# Substitutions in a minibinder against IscR

The target was the HTH-type transcriptional regulator IscR.

Target sequence: MQLTTKGRYAVTAMLDLASNDTGKPITLDIISQRQNISLSYLEQLFAKLRRADLVKSVRGPGGGYLLDAQAKDISLSQIIEAVDENIDLRRCKGMGSGCNNGRQCISHQLWCDVSEQIRDFLSGRTLQMVIDNHETKGQK

Starting binder sequence: SHHDDDDDLWILDFITELFNALWDEDFDKAYDVMEKYFPGDEEFEAFYRMVDENDLDDEEIYEAFLRFLIYVIKRYNQ

Structure prediction before any mutation:
């Protein structure tokens, strides 16, 4: 899996959308201001998130975006994969490529193990779990 | 910093930064990432001592970082 800034910004934007959900659409301009992510970049991310059925757009005045699934049903892996990040780690480059006798075979297996652990982590965390952990300070 | 308040984001940021440093085979950056996320931490100190005391070569250090990354992910998930 190749972890890029794109996937991380997509998670941040989805967290903002879900955390501020009042049932009314939220504009990308508002998310842009809150998260300090350029509007044009958010537009690229949300086009991909919409194609993955993770968000839906509402046109017209008062329009914007809403989640298109429940936060408890959206995994971090779904968000990252939606923005064209491949969880399959490119470092391993096909199972036999880059291996050479002994030491690189060991490194190849370790990269496969790292990939599996990261994939398991991302698949095991839902947007709702991140929200619950992220903003537990709302009540004193 | 206050990454304790953002535990899932903190671990995602750590995984991302260490993974990318190791992808680039940039050990100086990998050490900086470790210090950033585990300042004064006993597990990081133990890792650092293990590398130093065993006179690991670059490839062995690389593998030790990968094993540490796996260890942290597994511990956080459990």
């Amino acid at each position: 899996m190749q972890l890029t800034t794109k996937g991380r910004y997509a998670v941040t934007a989805m967290l903002d959308l879900a955390s501020n959900d009042t049932g009314k659409p939220i504009t990308l301009d508002i998310i842009s201001q809150r998260q300090n992510i350029s509007l044009s970049y958010l537009e690229q991310l949300f086009a991909k998130l919409r194609r993955a059925d993770l968000v839906k757009s509402v046109r017209g005045p008062g329009g914007g975006y809403l989640l298109d699934a429940q936060a408890k049903d959206i995994s971090l892996s779904q968000i990252i994969e939606a923005v064209d990040e491949n969880i399959d780690l490119r470092r391993c480059k096909g199972m036999g490529s880059g291996c050479n006798n002994g030491r690189q075979c060991i490194s190849h297996q370790l990269w496969c193990d790292v990939s599996e652990q990261i994939r398991d982590f991302l698949s095991g965390r839902t947007l709702q779990m991140v929200i619950d952990n992220h903003e537990t300070k709302g009540q004193k | 910093s206050h990454h304790d308040d953002d535990d899932d984001l903190w671990i995602l940021d750590f995984i991302t930064e260490l993974f990318n440093a190791l992808w680039d085979e940039d050990f100086d950056k990998a050490y900086d990432v470790m210090e950033k996320y585990f300042p004064g931490d006993e597990e990081f100190e133990a890792f650092y001592r293990m590398v130093d005391e065993n006179d690991l070569d670059d490839e062995e250090i690389y593998e030790a970082f990968l094993r540490f990354l796996i260890y942290v992910i597994k511990r956080y998930n459990q």

Every structure and every effect on binding described here came from computation, not experiment.

## Variant 1: L22->E + K74->R

In the starting binder, which served as the first reference, L22 on helix 1 rested against target W111, and K74 on helix 4 against target Q117. Substituting both had a strongly negative predicted effect, and the variant was dropped. Binder R74 still met target Q117, but E22 found no lasting partner. A charge beside the target's tryptophan was a plausible cause, although neither substitution was tested alone.

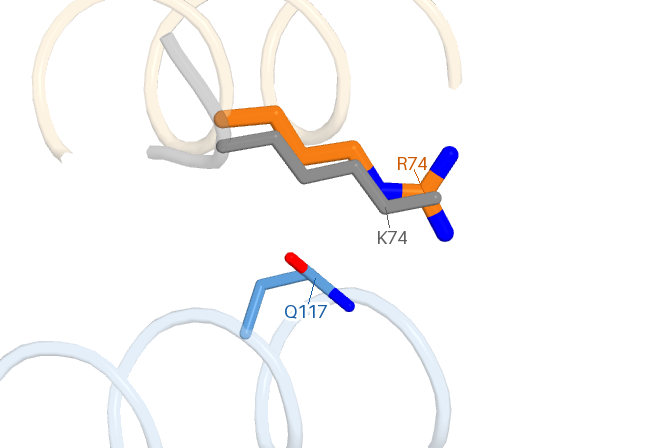
K74->R beside target Q117, with the old side chain gray, the new one orange and the target blue. Each close-up shows one of several predicted models, with close polar atoms joined by dashes; the text goes by what most predictions agree on, which may be fewer bonds.

## Variant 2: I73->L

Binder I73, on helix 4, lay against target Q117. The predicted effect of its isomer leucine was negative, so isoleucine stayed. L73 kept that contact, but others disappeared, including binder Y76 against target F121. Moving the side chain's branch point may have altered how the helix sat.

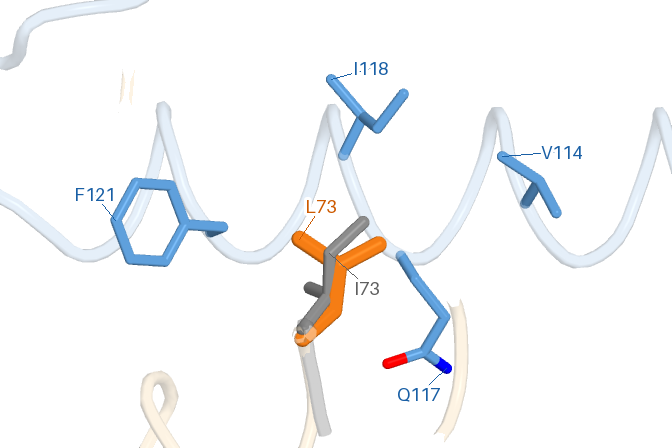
I73->L among target V114, Q117, I118 and F121.

## Variant 3: D7->N + I15->L + N77->R

Binder loop residue D7 grazed target N133, I15 on helix 1 packed against target I118 and F121, and N77 on helix 4 hydrogen-bonded to target R125. Together the substitutions had a negative predicted effect and were discarded.

R77 formed a hydrogen bond to target Q117 and a salt bridge to target D120, while N7 only brushed target K137. L15 scarcely reached target L3 and F121, so looser hydrophobic packing may have outweighed the new polar contacts.

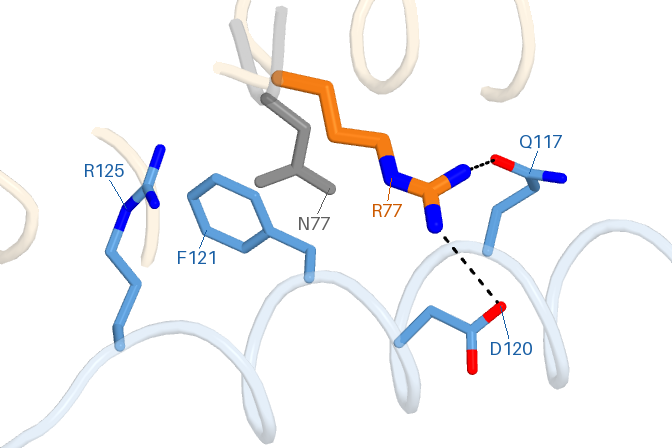
N77->R with target Q117, D120, F121 and R125.

## Variant 4: N20->E + E59->R + L66->F

On binder helix 1, N20 hydrogen-bonded to the backbone of target L3. On helix 4, E59 skimmed target S107, and L66 sat against target L110, W111 and V114. The predicted effect was negative, leaving the reference unchanged.

E20 had no stable contact, R59 bonded to the backbone of target I106, and F66 kept leucine's partners. Binder R67 and I70 lost contacts nearby, so the bulkier ring may have displaced its neighbors. The new charge at position 20 was another possible cause.

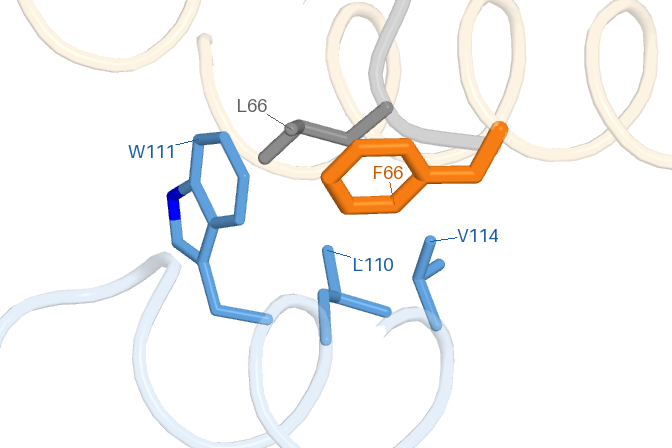
L66->F beside target L110, W111 and V114.

## Variant 5: I15->V + N20->D + E25->L

Binder I15 touched target I118 and F121, N20 bonded to the backbone of target L3, and loop residue E25 formed a salt bridge with target R91. This combination had a strongly negative predicted effect and was rejected. The binder could not be placed reliably on the target, so there were no new contacts from which to infer a cause.

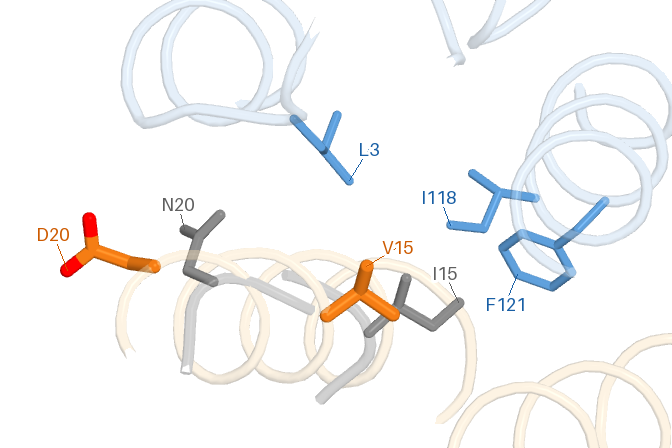
I15->V + N20->D with target L3, I118 and F121.

## Variant 6: D5->Y + D6->N

In the binder's N-terminal loop, D5 just reached target K137, and D6 had no regular partner. The predicted effect was neutral, and the reference stood.

Y5 spread across target L15, S19, V130, I131 and H134, and N6 hydrogen-bonded to target R8. Meanwhile, binder D8 traded target R125 and V130 for H134 and K137, and binder L22 left target W111. Gains and losses may have canceled.

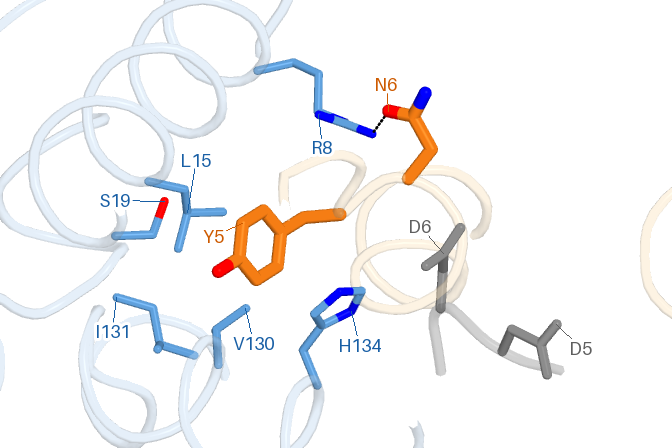
D5->Y + D6->N near target R8, L15, V130 and H134, with the old binder overlaid on the new pose.

## Variant 7: D5->G + F19->M

Binder D5 made only glancing contact with target K137, whereas F19 on helix 1 nestled among target M1, W111, V114 and I118. The pair was set aside after a negative predicted effect.

G5 had no persistent contact. M19 kept target W111 and V114 and reached L89, but lost M1 and I118. Flexible methionine probably filled this hydrophobic site less well than a broad ring, though glycine could also have contributed.

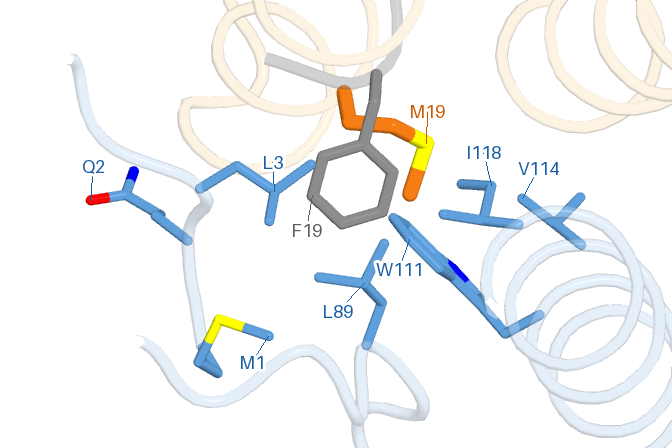
F19->M among target M1, L89, W111, V114 and I118.

## Variant 8: N77->I

Near the end of binder helix 4, N77 hydrogen-bonded to target R125. With isoleucine there, the predicted effect was negative, and the substitution was not kept. I77 leaned on target F121 instead. A branched, wholly nonpolar side chain may have been a poor match for this partly polar edge of the interface.

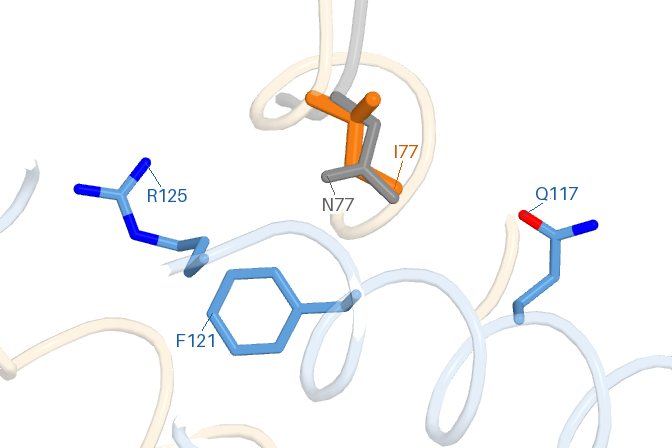
N77->I near target Q117, F121 and R125.

## Variant 9: N20->D

Binder N20, hydrogen-bonded to the backbone of target L3, was here substituted alone. The predicted effect was negative, so asparagine remained. D20 held no stable contact, and binder T16 also lost target L3. Aspartate resembles asparagine in shape but is charged and lacks its hydrogen-bond donor, which suggested that this stretch of target backbone disfavored an acidic neighbor.

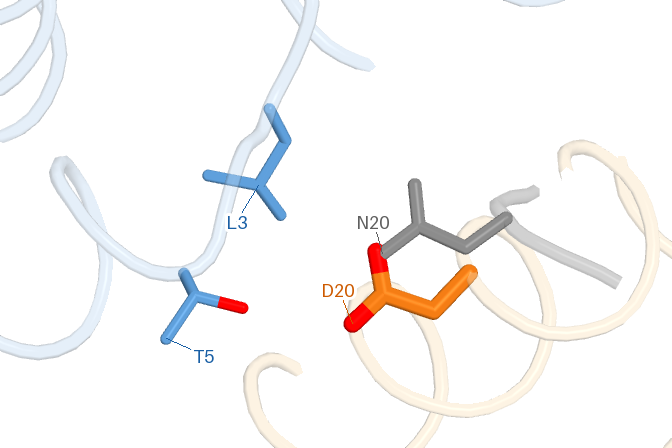
N20->D beside target L3 and T5.

## Variant 10: W10->Y

W10, on binder helix 1, had no consistent contact with the target. Tyrosine gave a positive predicted effect, and this variant became the reference.

Y10 had no target partner either, but the backbones of binder D6 and D8 gained hydrogen bonds to target N133. The smaller ring may have let the start of the helix settle differently, an indirect effect that the contacts could not establish.

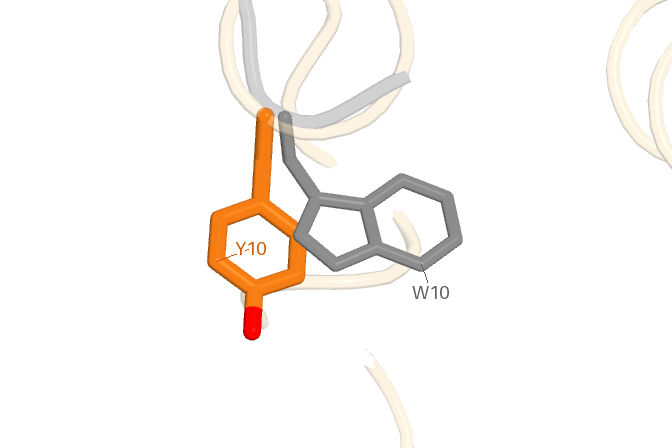
W10->Y, with no target residue near enough to be drawn.

## Variant 11: D6->Y + N20->M + E59->D

In the new reference, the backbone of binder D6 bonded to target N133, N20 engaged target Q2 and the L3 backbone, and E59 hydrogen-bonded to target S107. The predicted effect was negligible, and none of the substitutions was retained.

Y6 only grazed target N133, M20 lay against target T4, and D59 formed a salt bridge with target R103. These contacts may have compensated for the lost hydrogen bonds.

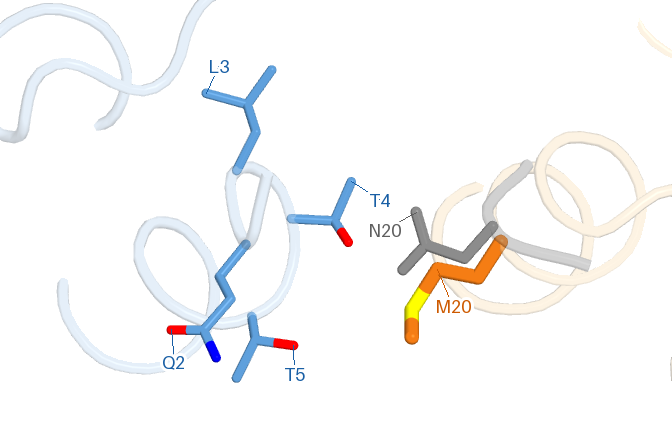
N20->M with target Q2, L3, T4 and T5.

## Variant 12: D6->I + T16->I + N77->Q

Binder D6 bonded through its backbone to target N133, T16 on helix 1 touched target L3, and N77 bonded to target R125. The combined predicted effect was positive, and all three substitutions entered the reference.

I6 brushed target K137, I16 packed against target T4 and R8, and Q77 rested on target F121. Isoleucine at position 16 offered more nonpolar surface, and glutamine could pack while keeping a polar tip. Either might have helped, but no substitution could be credited separately.

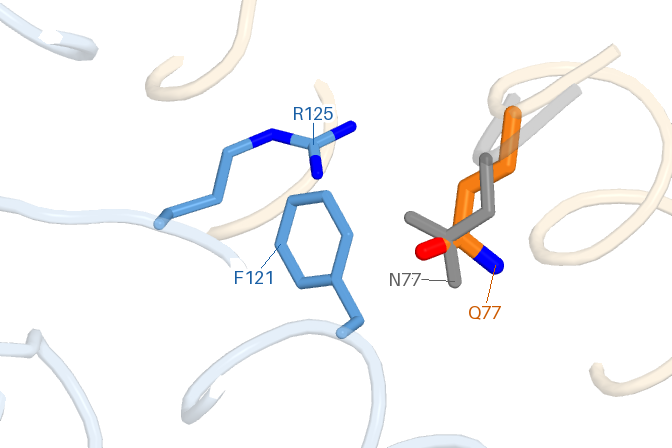
N77->Q beside target F121 and R125.

## Variant 13: Y62->E + E63->V

On binder helix 4, Y62 packed against target W111 and hydrogen-bonded to it, while E63 touched target I106 and L110 and bonded to S107. A positive predicted effect made this variant the reference.

E62 stayed against target W111 and took over the bond to S107, and V63 contacted target I106, S107 and L110. The pair may have divided the work better, with one residue meeting the hydroxyl and the other covering the nonpolar surface.

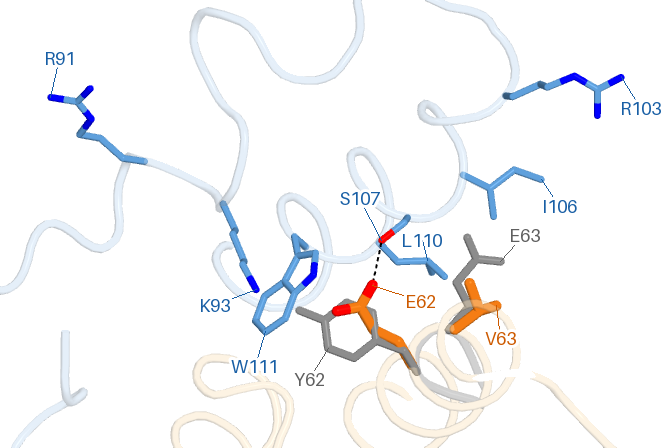
Y62->E + E63->V near target I106, S107, L110 and W111.

## Variant 14: W23->Q + V63->E

W23, on binder helix 1, lay against target M1, K93 and W111, and V63 against target I106, S107 and L110. The predicted effect proved neutral, and the reference was kept.

Q23 retained only target W111 and E63 only target L110, while binder N20 lost its hold on target L3. The contacts did not explain why these losses cost so little.

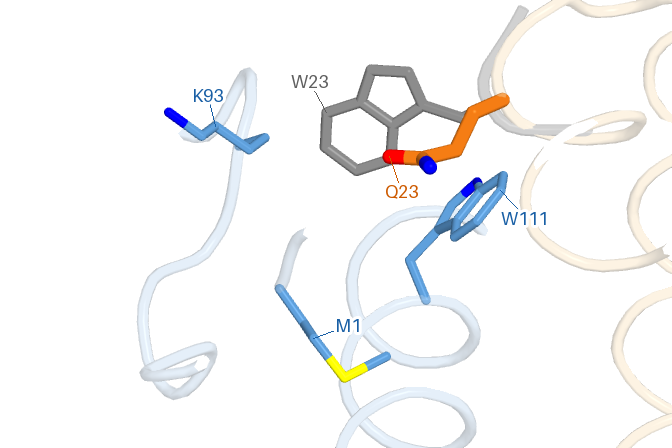
W23->Q with target M1, K93 and W111.

## Variant 15: I6->G + L12->V + R67->G

The backbone of binder I6 bonded to target K137, L12 on helix 1 rested on target R8, and R67 on helix 4 met target L110. Here the predicted effect was large and negative, and the variant was discarded.

V12 shifted to target F121, while G6 and G67 merely skimmed target N133 and L110, respectively. Glycine and valine both favor helices less than the residues they replaced, so less stable helices may have compounded the lost packing.

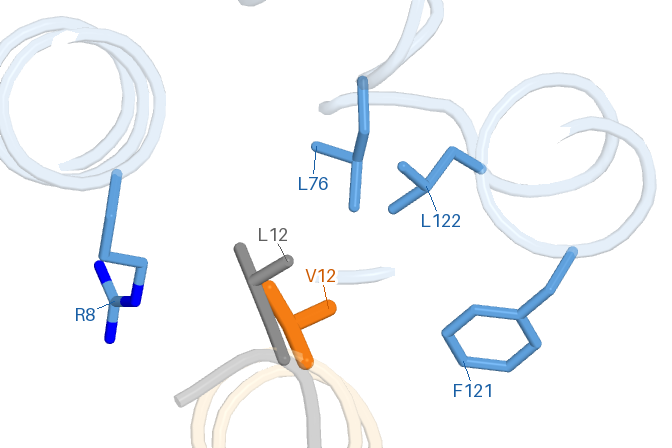
L12->V among target R8, L76, F121 and L122.

## Variant 16: D8->F + K74->S

D8, on binder helix 1, formed a salt bridge with target R125 and touched V130 and N133. Binder K74 lay along target Q117. The predicted effect came out negative, so neither substitution was adopted.

F8 packed against target R125, M129, V130 and N133, and S74 hardly reached target Q117. The ring's added surface apparently did not make up for the lost charge pair, the shorter side chain at position 74, or both.

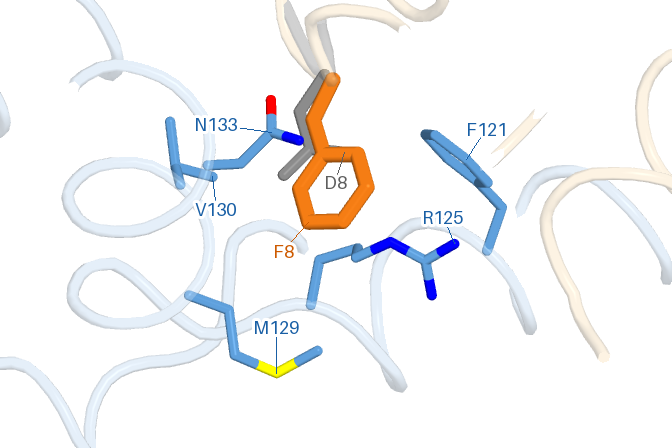
D8->F beside target R125, M129, V130 and N133.

## Variant 17: D8->S + Q77->V

Binder D8 was paired with target R125, and Q77 rested on target F121. These substitutions had a negative predicted effect, and the reference held.

S8 hydrogen-bonded to target R125, V77 touched target D120 and F121, and binder E62 lost target W111. A neutral hydroxyl may have been a weak replacement for the salt bridge, and valine may have shared the drawback of isoleucine at position 77.

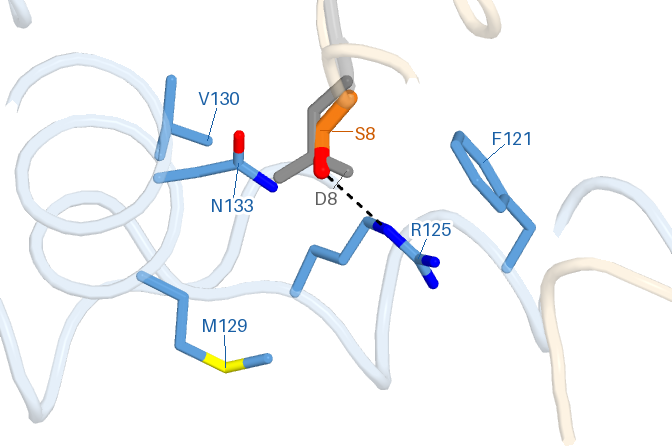
D8->S near target R125, M129, V130 and N133.

## Variant 18: L12->G

Binder L12 packed against target R8. Removing its side chain had a strongly negative predicted effect, so leucine stayed.

G12 made no lasting contact, and the losses spread: binder I16 left target R8, binder F19 left target L3, and binder Y76 left target F121. Leucine probably both filled space and steadied helix 1, which flexible glycine could not do.

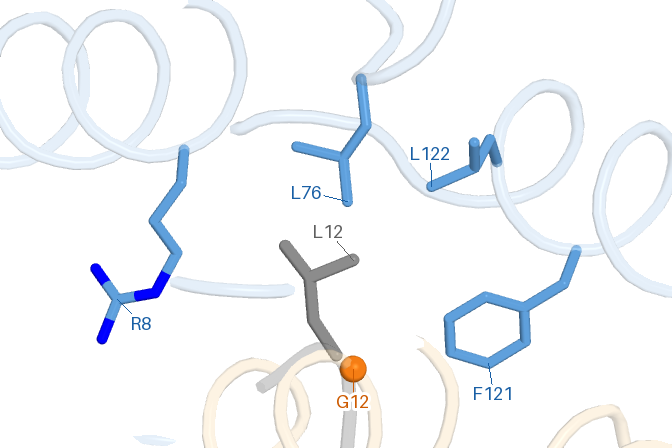
L12->G with target R8, L76, F121 and L122.

## Variant 19: Q77->D

Binder Q77 lay against target F121. The predicted effect of aspartate was neutral, and glutamine was retained. D77 formed a salt bridge with target R125, while binder L12 picked up target F121. The position seemed to accept either packing or charge pairing from a polar side chain.

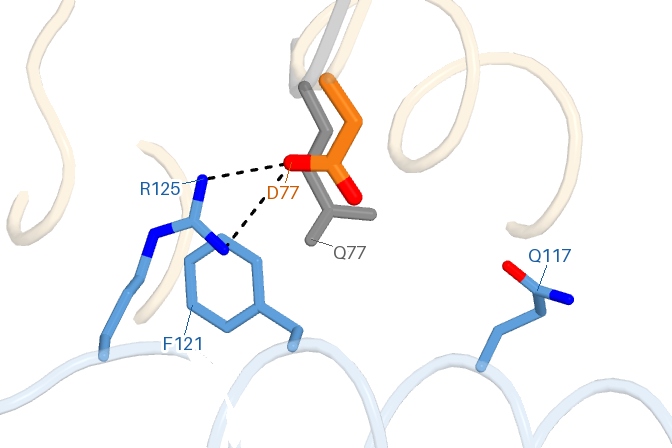
Q77->D beside target Q117, F121 and R125.

## The final design

The best design was variant 13, which carried D6->I + W10->Y + T16->I + Y62->E + E63->V + N77->Q. Relative to the start, the predicted effect was strongly positive, and the interface was modelled with confidence.

Final binder sequence: SHHDDIDDLYILDFIIELFNALWDEDFDKAYDVMEKYFPGDEEFEAFYRMVDENDLDDEEIEVAFLRFLIYVIKRYQQ

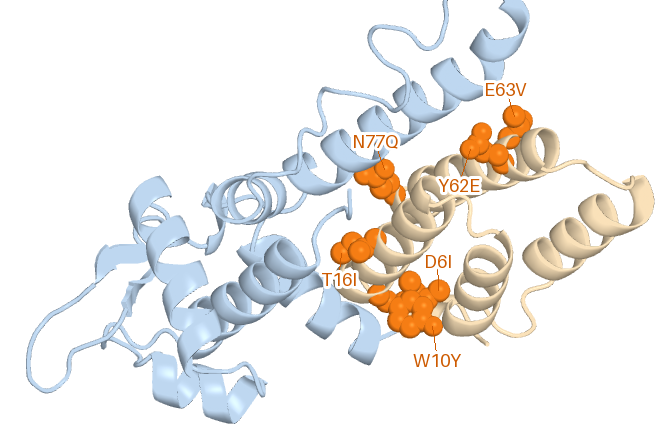
The whole final complex, with the target pale blue, the binder pale orange and side chains that differ from the start as orange spheres.

## What the predictions favored against IscR

The predictions favored two binder helices presenting nonpolar side chains to target L110, W111, V114, I118 and F121. Helix 1 supplied I11, I15, the aromatic F19 and L22, while its L12 and I16 packed against target R8. Helix 4 supplied V63, L66, L69, I70 and Y76, with I73 against target Q117. Shape appeared to matter, since even leucine at binder position 73 was disfavored.

Around this core, the favored binder had an acidic D8 facing target R125, an uncharged N20 at the backbone of target L3, and E62 bonding to target S107, introduced together with V63. Glutamine and aspartate served comparably at binder position 77, and tyrosine was preferred to tryptophan at position 10 despite lacking a target partner.

Single substitutions also argued against glycine at binder position 12, aspartate at 20 and isoleucine at 77. Less certainly, because they came in combinations, the predictions disfavored charging binder L22, reshaping I15, enlarging L66, or removing the ring of F19 or the charge of D8. Added contacts alone were a poor guide to predicted binding.